Researcher: The target is a PAS domain-containing protein from Parvibaculum sp., possibly just one domain of it. Its site combines helices, strands and loops, with a nonpolar patch flanked by charged residues.

The target sequence is MSIDELEDVKEDFRSGRGPELLDAPSHPTVARLHAYLEQKRQGRPFTDRGDIRPAEIAPLLPHLVVLDVLDGGNDFRVRIWGTALVELMREERTGQLLSEFGREPRIPTDATELRRRWLTISKLTLKRREAIFFRSPTVSPKRAFMTYHGMFAPLTAGNAEIGQIFGIMVSVLHTGRQK

The starting design, a 65-residue minibinder, is SEELERLEEREKFLGESIQNMKRSFERNKDEMDKDEREWYLDFLAAYPQQYFQVARKRREEAKRQ

Backbone model:
């Protein structure tokens, strides 16, 4: 991480930009996971984690983020952190609590804002009891040409209560943005 | 070449990421019952495909050099 990239990240945090909620998937890869989950749900209130077969969604696996719901939704633990997310965010977060995000960052990070974004979307997914679609700017000005597109969907995990959030995030170059 | 260097870097990064996921599973598996652990193991077993594809491309590119 260069000095210029560090300063760009700090500037993004000061801008205060956050996720935009959407009515539908804003990326074909997100739409593929959504369609898959809807097919597995078969009209029930929720898809169950046991309905998911990784081999059926192999192309999507790099982009996945799966969270276990803890303490009634007061915190969440990362169970799957896709390999594309590691590449894009430069952090391996498997096993981490959302409340611990930004604890020992590999690049300068506004840890309070990072935790706020992740906890807010995750709690909203539980509150809405349905898939949440979003589009989010990057936190780095040097990566301002990139936008994250995503979905968090609630799943049951072997009983009637929501026990997991099954999510996907992909990045897209923002056409026409050059600095 | 730049392409070979890019593929080598990607291969190393993916390999490290998969190992970190496995280690994180090992650290957390005692919180899980047997069905949860089997679910995670089945799920994580599907991830090496991306690594093998990049490794294959890296080997093919190295032969061109």
């Amino acid at each position: 991480m260069s000095i210029d990239e560090l300063e760009d990240v700090k500037e993004d945090f000061r801008s205060g930009r956050g996720p935009e909620l959407l009515d539908a998937p804003s990326h074909p890869t997100v739409a593929r996971l959504h369609a898959y989950l809807e097919q597995k749900r078969q009209g029930r209130p929720f898809t169950d984690r046991g309905d998911i077969r990784p081999a059926e969604i192999a192309p999507l696996l790099p982009h996945l983020v799966v969270l276990d719901v803890l303490d009634g939704g007061n915190d969440f633990r990362v169970r799957i952190w896709g390999t594309a997310l590691v590449e894009l965010m430069r952090e391996e977060r498997t096993g981490q609590l959302l409340s611990e995000f930004g604890r020992e960052p590999r690049i300068p990070t506004d840890a309070t804002e990072l935790r706020r974004r992740w906890l807010t979307i995750s709690k909203l997914t539980l509150k809405r009891r349905e898939a949440i679609f979003f589009r989010s700017p990057t936190v780095s000005p040097k990566r301002a040409f990139m936008t994250y597109h995503g979905m968090f969907a609630p799943l049951t995990a072997g009983n009637a209560e929501i026990g997991q959030i099954f999510g996907i995030m992909v990045s897209v170059l923002h056409t026409g943005r050059q600095k | 070449s730049e392409e070979l260097e890019r593929l080598e870097e990607r291969e190393k990064f993916l390999g490290e990421s998969i190992q970190n996921m496995k280690r994180s599973f090992e650290r957390n598996k005692d919180e899980m019952d047997k069905d949860e652990r089997e679910w995670y193991l089945d799920f994580l077993a599907a991830y090496p495909q991306q690594y093998f594809q990049v490794a294959r491309k890296r080997r093919e590119e190295a032969k061109r050099q």

Modeller: All structures and binding outcomes here are computed, and none comes from an assay. The binder meets the site with two helices, and every replacement is in the binder.

Researcher: With Trp39→Phe in helix 2, is predicted binding tightened or loosened?

Modeller: Loosened, by the look of it. Trp39 rests against the target's Arg49, Val66, Ile80 and Gln164 and hydrogen-bonds to the Arg49 backbone. Phenylalanine lacks the ring NH for that bond, and no reliable binding position emerges.

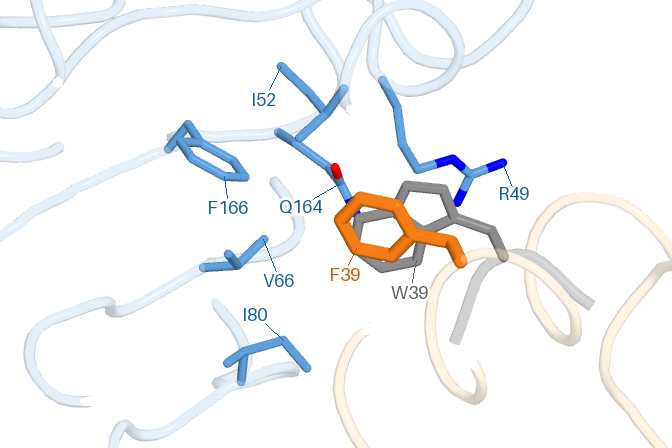
Trp39→Phe near target Arg49, Val66 and Ile80, with the old side chain gray, the new one orange and target residues blue. Here and below, any dashes link polar atoms that lie close in one sampled model; the description keeps to bonds found in a majority of the models.

Researcher: Say whether Tyr40→Trp, next door, raises predicted binding.

Modeller: It does. Both rings lie against target Arg79 and Ile80, and the larger one may cover them better. Elsewhere, binder Met21 reaches Ile80 and Trp39 gains a hydrogen bond to the target's Ile52 backbone, though Phe43 and Tyr47 give up some contacts. This becomes the current lead.

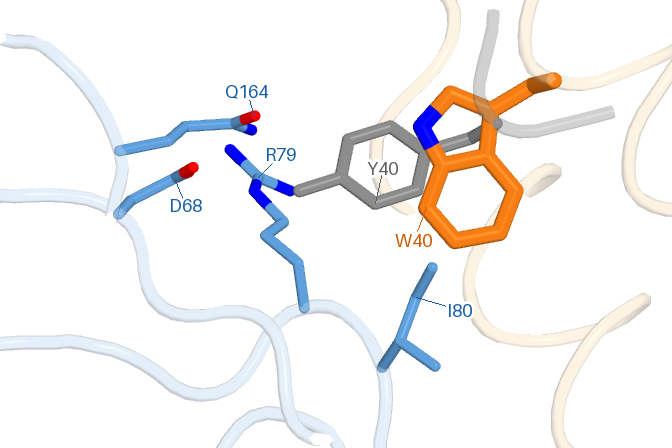
Tyr40→Trp beside target Arg79 and Ile80.

Researcher: Does Asn20→Leu, in helix 1, enhance modelled binding?

Modeller: Yes, it does. Leucine gives up asparagine's hydrogen bond to target Glu92 but stays against that residue, while binder Phe13 and Tyr47 gain contact with target Thr83. Nonpolar packing seems worth more here than the bond. Leu20 is carried forward.

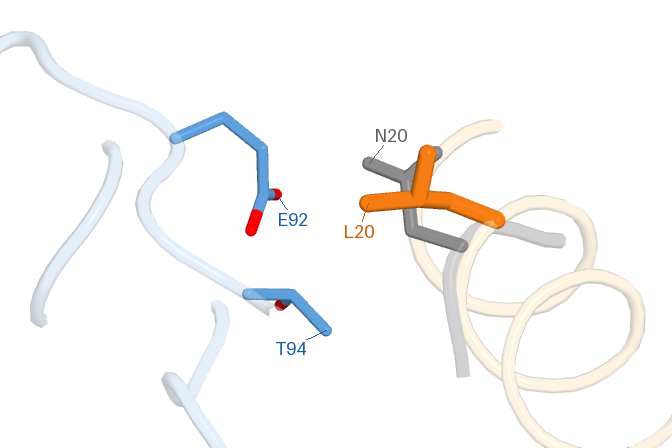
Asn20→Leu beside target Glu92 and Thr94.

Researcher: Would Trp40→Met + Lys63→Arg be worth keeping?

Modeller: No, predicted binding declines steeply. Methionine still touches target Arg79 and Ile80, and position 63 has no lasting contact either way. Binder Glu36 also ends up near the like-charged target Asp68. Losing the broad ring is a plausible cause, but neither replacement is seen alone.

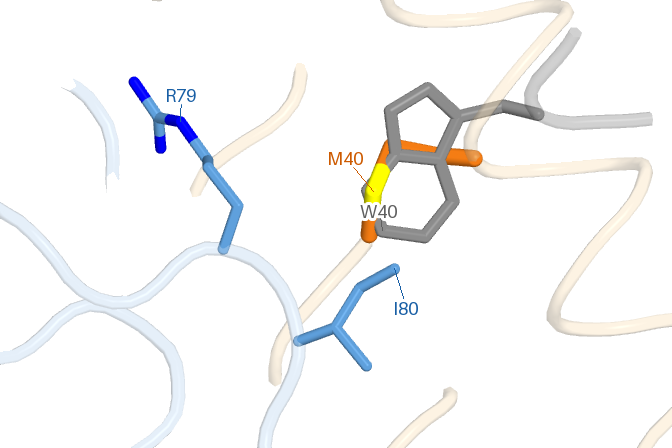
Trp40→Met beside target Arg79 and Ile80.

Researcher: With Phe43→Ile + Gln49→Tyr, is binding tightened or loosened?

Modeller: Greatly loosened, in the prediction, with no dependable placement. Phe43 sits among the target's nonpolar Pro54, Leu61 and Ile80, whereas binder Gln49 only grazes Ala58 and Pro59. Branched isoleucine may fill that patch poorly, though the tyrosine could share the blame.

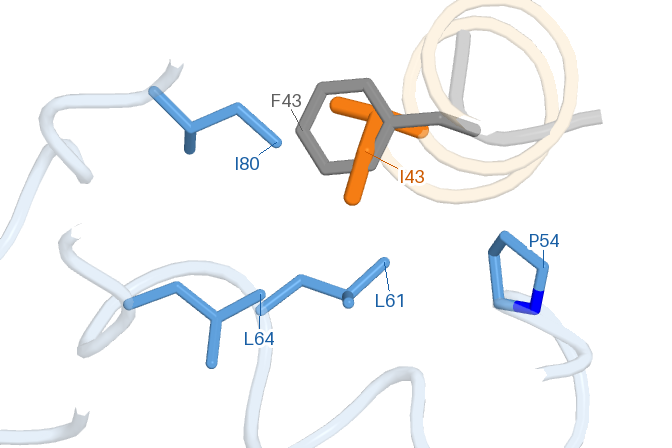
Phe43→Ile laid onto the earlier design's pose, near target Pro54, Leu61 and Ile80.

Researcher: Say whether Ser17→Lys, in helix 1, raises predicted binding.

Modeller: It doesn't; it lowers it. Serine hardly reaches target Thr83, while lysine forms a salt bridge with Glu92 and hydrogen bonds to Thr94 and the Trp81 backbone. However, binder Trp39 loses its Ile52 bond and Pro54 contact, and Glu36 its salt bridge to target Arg79. Those losses may outweigh the gains.

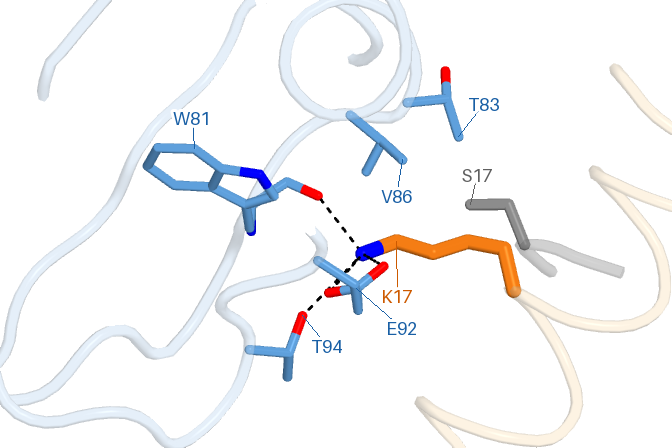
Ser17→Lys among target Trp81, Thr83, Glu92 and Thr94.

Researcher: Does Glu36→Tyr + Ala46→Lys enhance modelled binding?

Modeller: No, it reduces it sharply, and the binder has no convincing position. In the current lead, Glu36 touches target Arg49 and pairs with Arg79, while Ala46 fits against Pro54. Either the lost charge or crowding by lysine could be responsible.

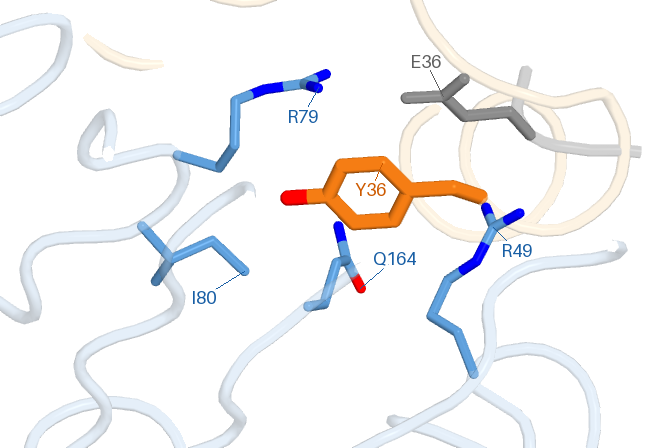
Glu36→Tyr laid onto the earlier design's pose, near target Arg49 and Arg79.

Researcher: Would Asp42→Glu + Gln50→Glu, both in helix 2, be worth keeping?

Modeller: Yes, predicted binding improves. The longer Glu42 keeps contact with target Pro54 and reaches Arg53 for a salt bridge. Position 50 only brushes target Pro62 and Thr83, before and after. The bridge is a likely contributor, though not isolated, and both replacements join the current lead.

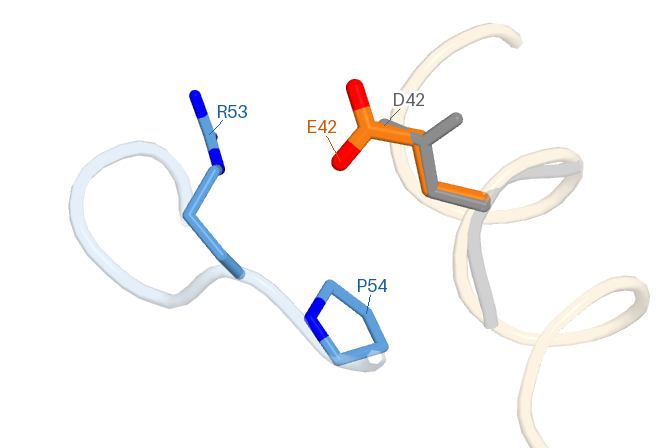
Asp42→Glu beside target Arg53 and Pro54.

Researcher: With Phe43→Met, is binding tightened or loosened?

Modeller: Much loosened, by the look of the prediction, and no trustworthy placement remains. Methionine is nonpolar too, so the target's Pro54, Leu61 and Ile80 apparently need the shape of a flat, rigid ring.

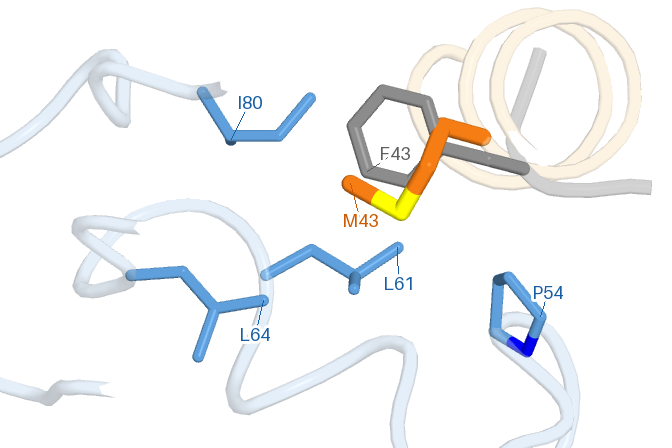
Phe43→Met near target Pro54, Leu61 and Ile80.

Researcher: Say whether Phe13→Met, in helix 1, raises predicted binding.

Modeller: It doesn't; it lowers it considerably. Phenylalanine spans target Thr83, Val86 and Glu87, whereas methionine keeps only Glu87. The slimmer chain probably leaves this helical surface uncovered.

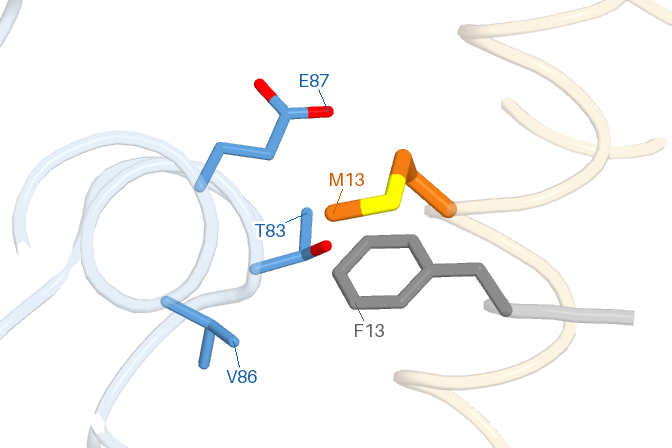
Phe13→Met beside target Thr83, Val86 and Glu87.

Researcher: Does Leu14→Ser + Trp39→Asp enhance modelled binding?

Modeller: No, it reduces it drastically, leaving the binding position uncertain. Leu14 covers target Thr83, and Trp39 now lies against Arg49, Pro54, Ile80 and Phe166. Small polar side chains presumably cannot replace that packing, though their separate costs are unknown.

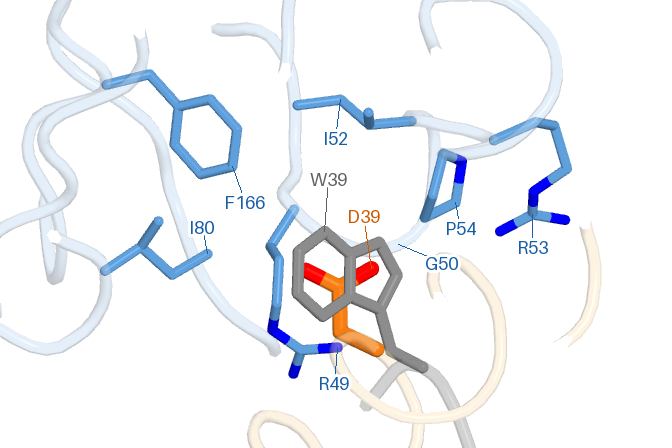
Trp39→Asp laid onto the earlier design's pose, near target Arg49, Ile80 and Phe166.

Researcher: Would Ala46→His be worth keeping?

Modeller: No, predicted binding falls a long way, with no reliable placement. Alanine's methyl group sits close against target Pro54 and Ala55, probably leaving no room for a ring. That would also fit the earlier candidate with lysine here.

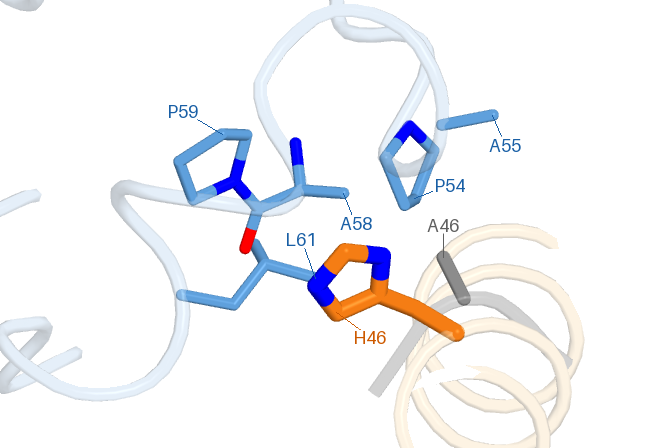
Ala46→His laid onto the earlier design's pose, near target Pro54 and Ala55.

Researcher: With Asp35→Gln + Phe43→Trp, is binding tightened or loosened?

Modeller: Severely loosened, as modelled, and again the placement is uncertain. Asp35 only skims target Arg49, so suspicion falls on tryptophan being too bulky for the patch around Leu61. The lost negative charge could matter too.

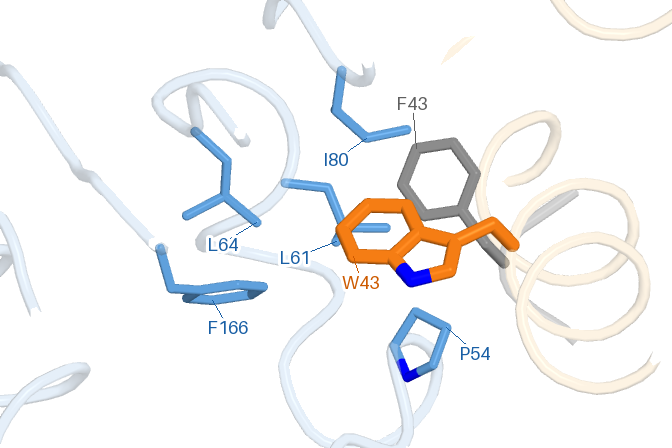
Phe43→Trp near target Pro54, Leu61 and Ile80.

Researcher: Say whether Glu2→Pro + Ser17→Lys raises predicted binding.

Modeller: It does, and this becomes the current lead. Lys17 again bonds to target Glu92, Thr94 and the Trp81 backbone, but now binder Trp39 keeps its contacts, and Tyr47 gains Pro62 and a hydrogen bond to Thr83. Position 2, at the start of helix 1, makes no steady target contact. Since Lys17 was last tried, Glu42 and Glu50 have arrived as well as Pro2, so the reversal has no single assignable cause.

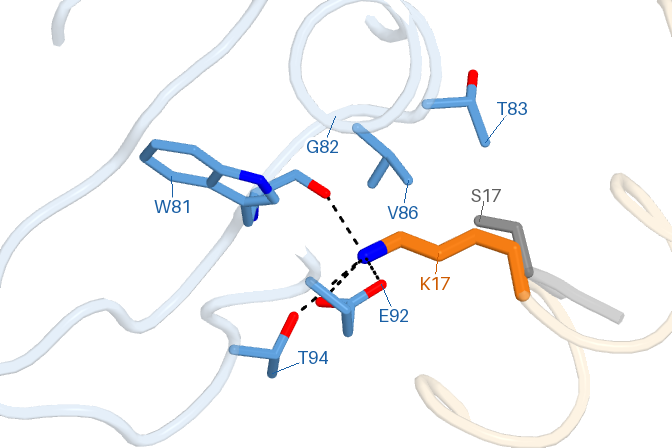
Ser17→Lys among target Trp81, Thr83, Glu92 and Thr94.

Researcher: Does Trp39→Phe enhance modelled binding in this setting?

Modeller: No, it reduces it. Phenylalanine still nestles against target Arg49, Pro54, Ile80 and Phe166, but the hydrogen bonds to the Arg49 and Ile52 backbones disappear. A new salt bridge from binder Glu36 to Arg49 apparently doesn't compensate.

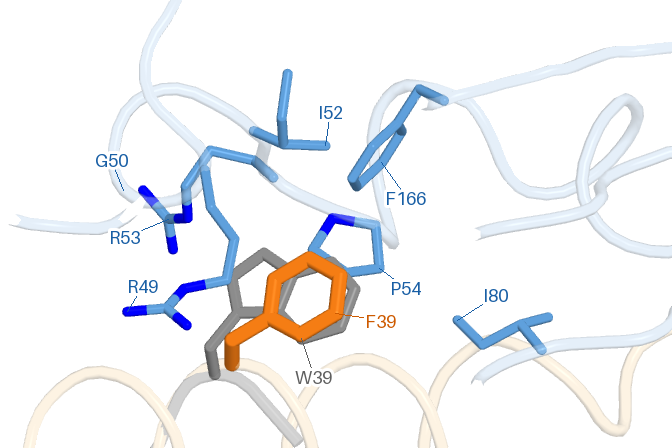
Trp39→Phe among target Arg49, Ile52, Ile80 and Phe166.

Researcher: Would Trp39→Phe + Glu42→Asp be worth keeping?

Modeller: No, predicted binding declines. The same backbone bonds vanish, and the shorter Asp42 loses the salt bridge to target Arg53, although binder Asp33 and Glu36 both pair with Arg49. Phe39 is unfavorable alone, so the cost of Asp42 is unclear.

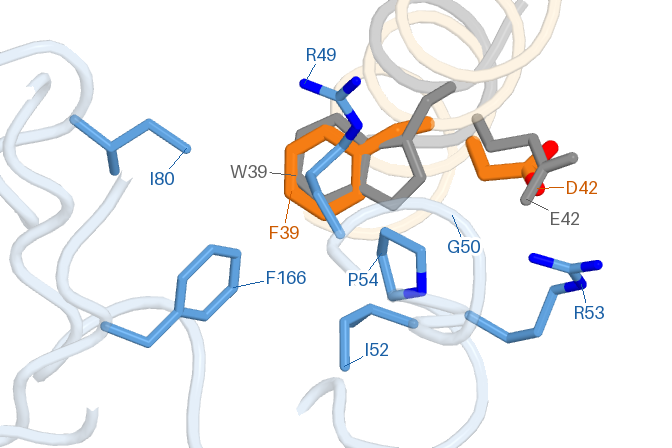
Trp39→Phe + Glu42→Asp near target Arg49, Arg53 and Pro54.

Researcher: With Glu9→Ile + Trp39→Phe, is binding tightened or loosened?

Modeller: Loosened a great deal, in the prediction. Phe39 again lacks the backbone bonds, and binder Tyr47 loses target Pro62. The drop exceeds that for Phe39 alone, which implicates Ile9. Position 9, in helix 1, has no lasting target contact either way, so the contacts offer little explanation.

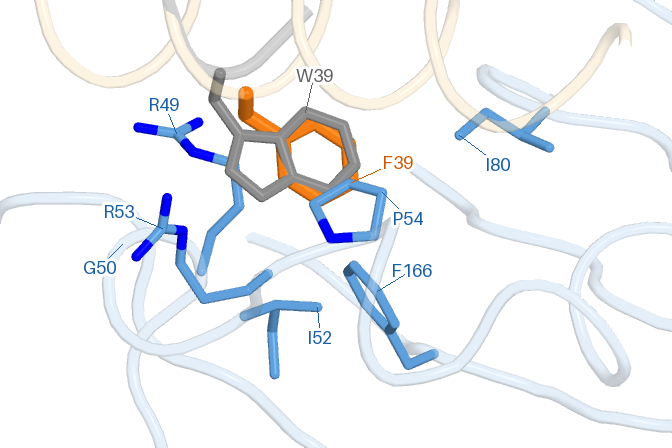
Trp39→Phe among target Arg49, Ile52, Ile80 and Phe166.

Researcher: Which design comes out best overall?

Modeller: The one carrying Glu2→Pro + Ser17→Lys + Asn20→Leu + Tyr40→Trp + Asp42→Glu + Gln50→Glu. It is predicted to bind far better than the start, with a confidently modelled interface.

Its sequence is SPELERLEEREKFLGEKIQLMKRSFERNKDEMDKDEREWWLEFLAAYPQEYFQVARKRREEAKRQ

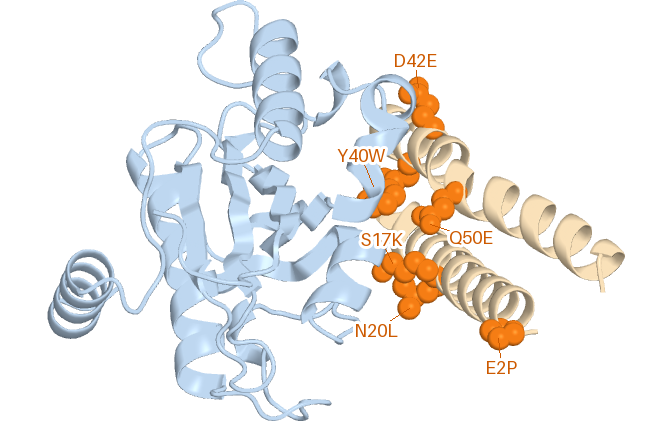
The whole final complex, with the target pale blue, the binder pale orange and side chains that differ from the start as orange spheres.

Researcher: What does this target want from a binder?

Modeller: The predictions favor an aromatic core on helix 2. Trp39 supplies both packing and hydrogen bonds to the target's backbone, Trp40 covers target Arg79 and Ile80, and Phe43 fits Pro54, Leu61 and Ile80. Position 46 should stay small. Tyr47 against target Thr83 and Leu61 is present in every lead, though never varied.

On helix 1, they favor Phe13 over target Val86 and Leu20 against Glu92, with Leu14 retained beside Thr83. Complementary charges line the edge: binder Arg10 with target Glu87, Glu42 with Arg53 and, in the right setting, Lys17 with Glu92.

Avoid methionine in place of the rings at 13 and 43, bulk at 46, and losing the tryptophan NH at 39. Here, extra salt bridges don't appear to make up for a disturbed aromatic core.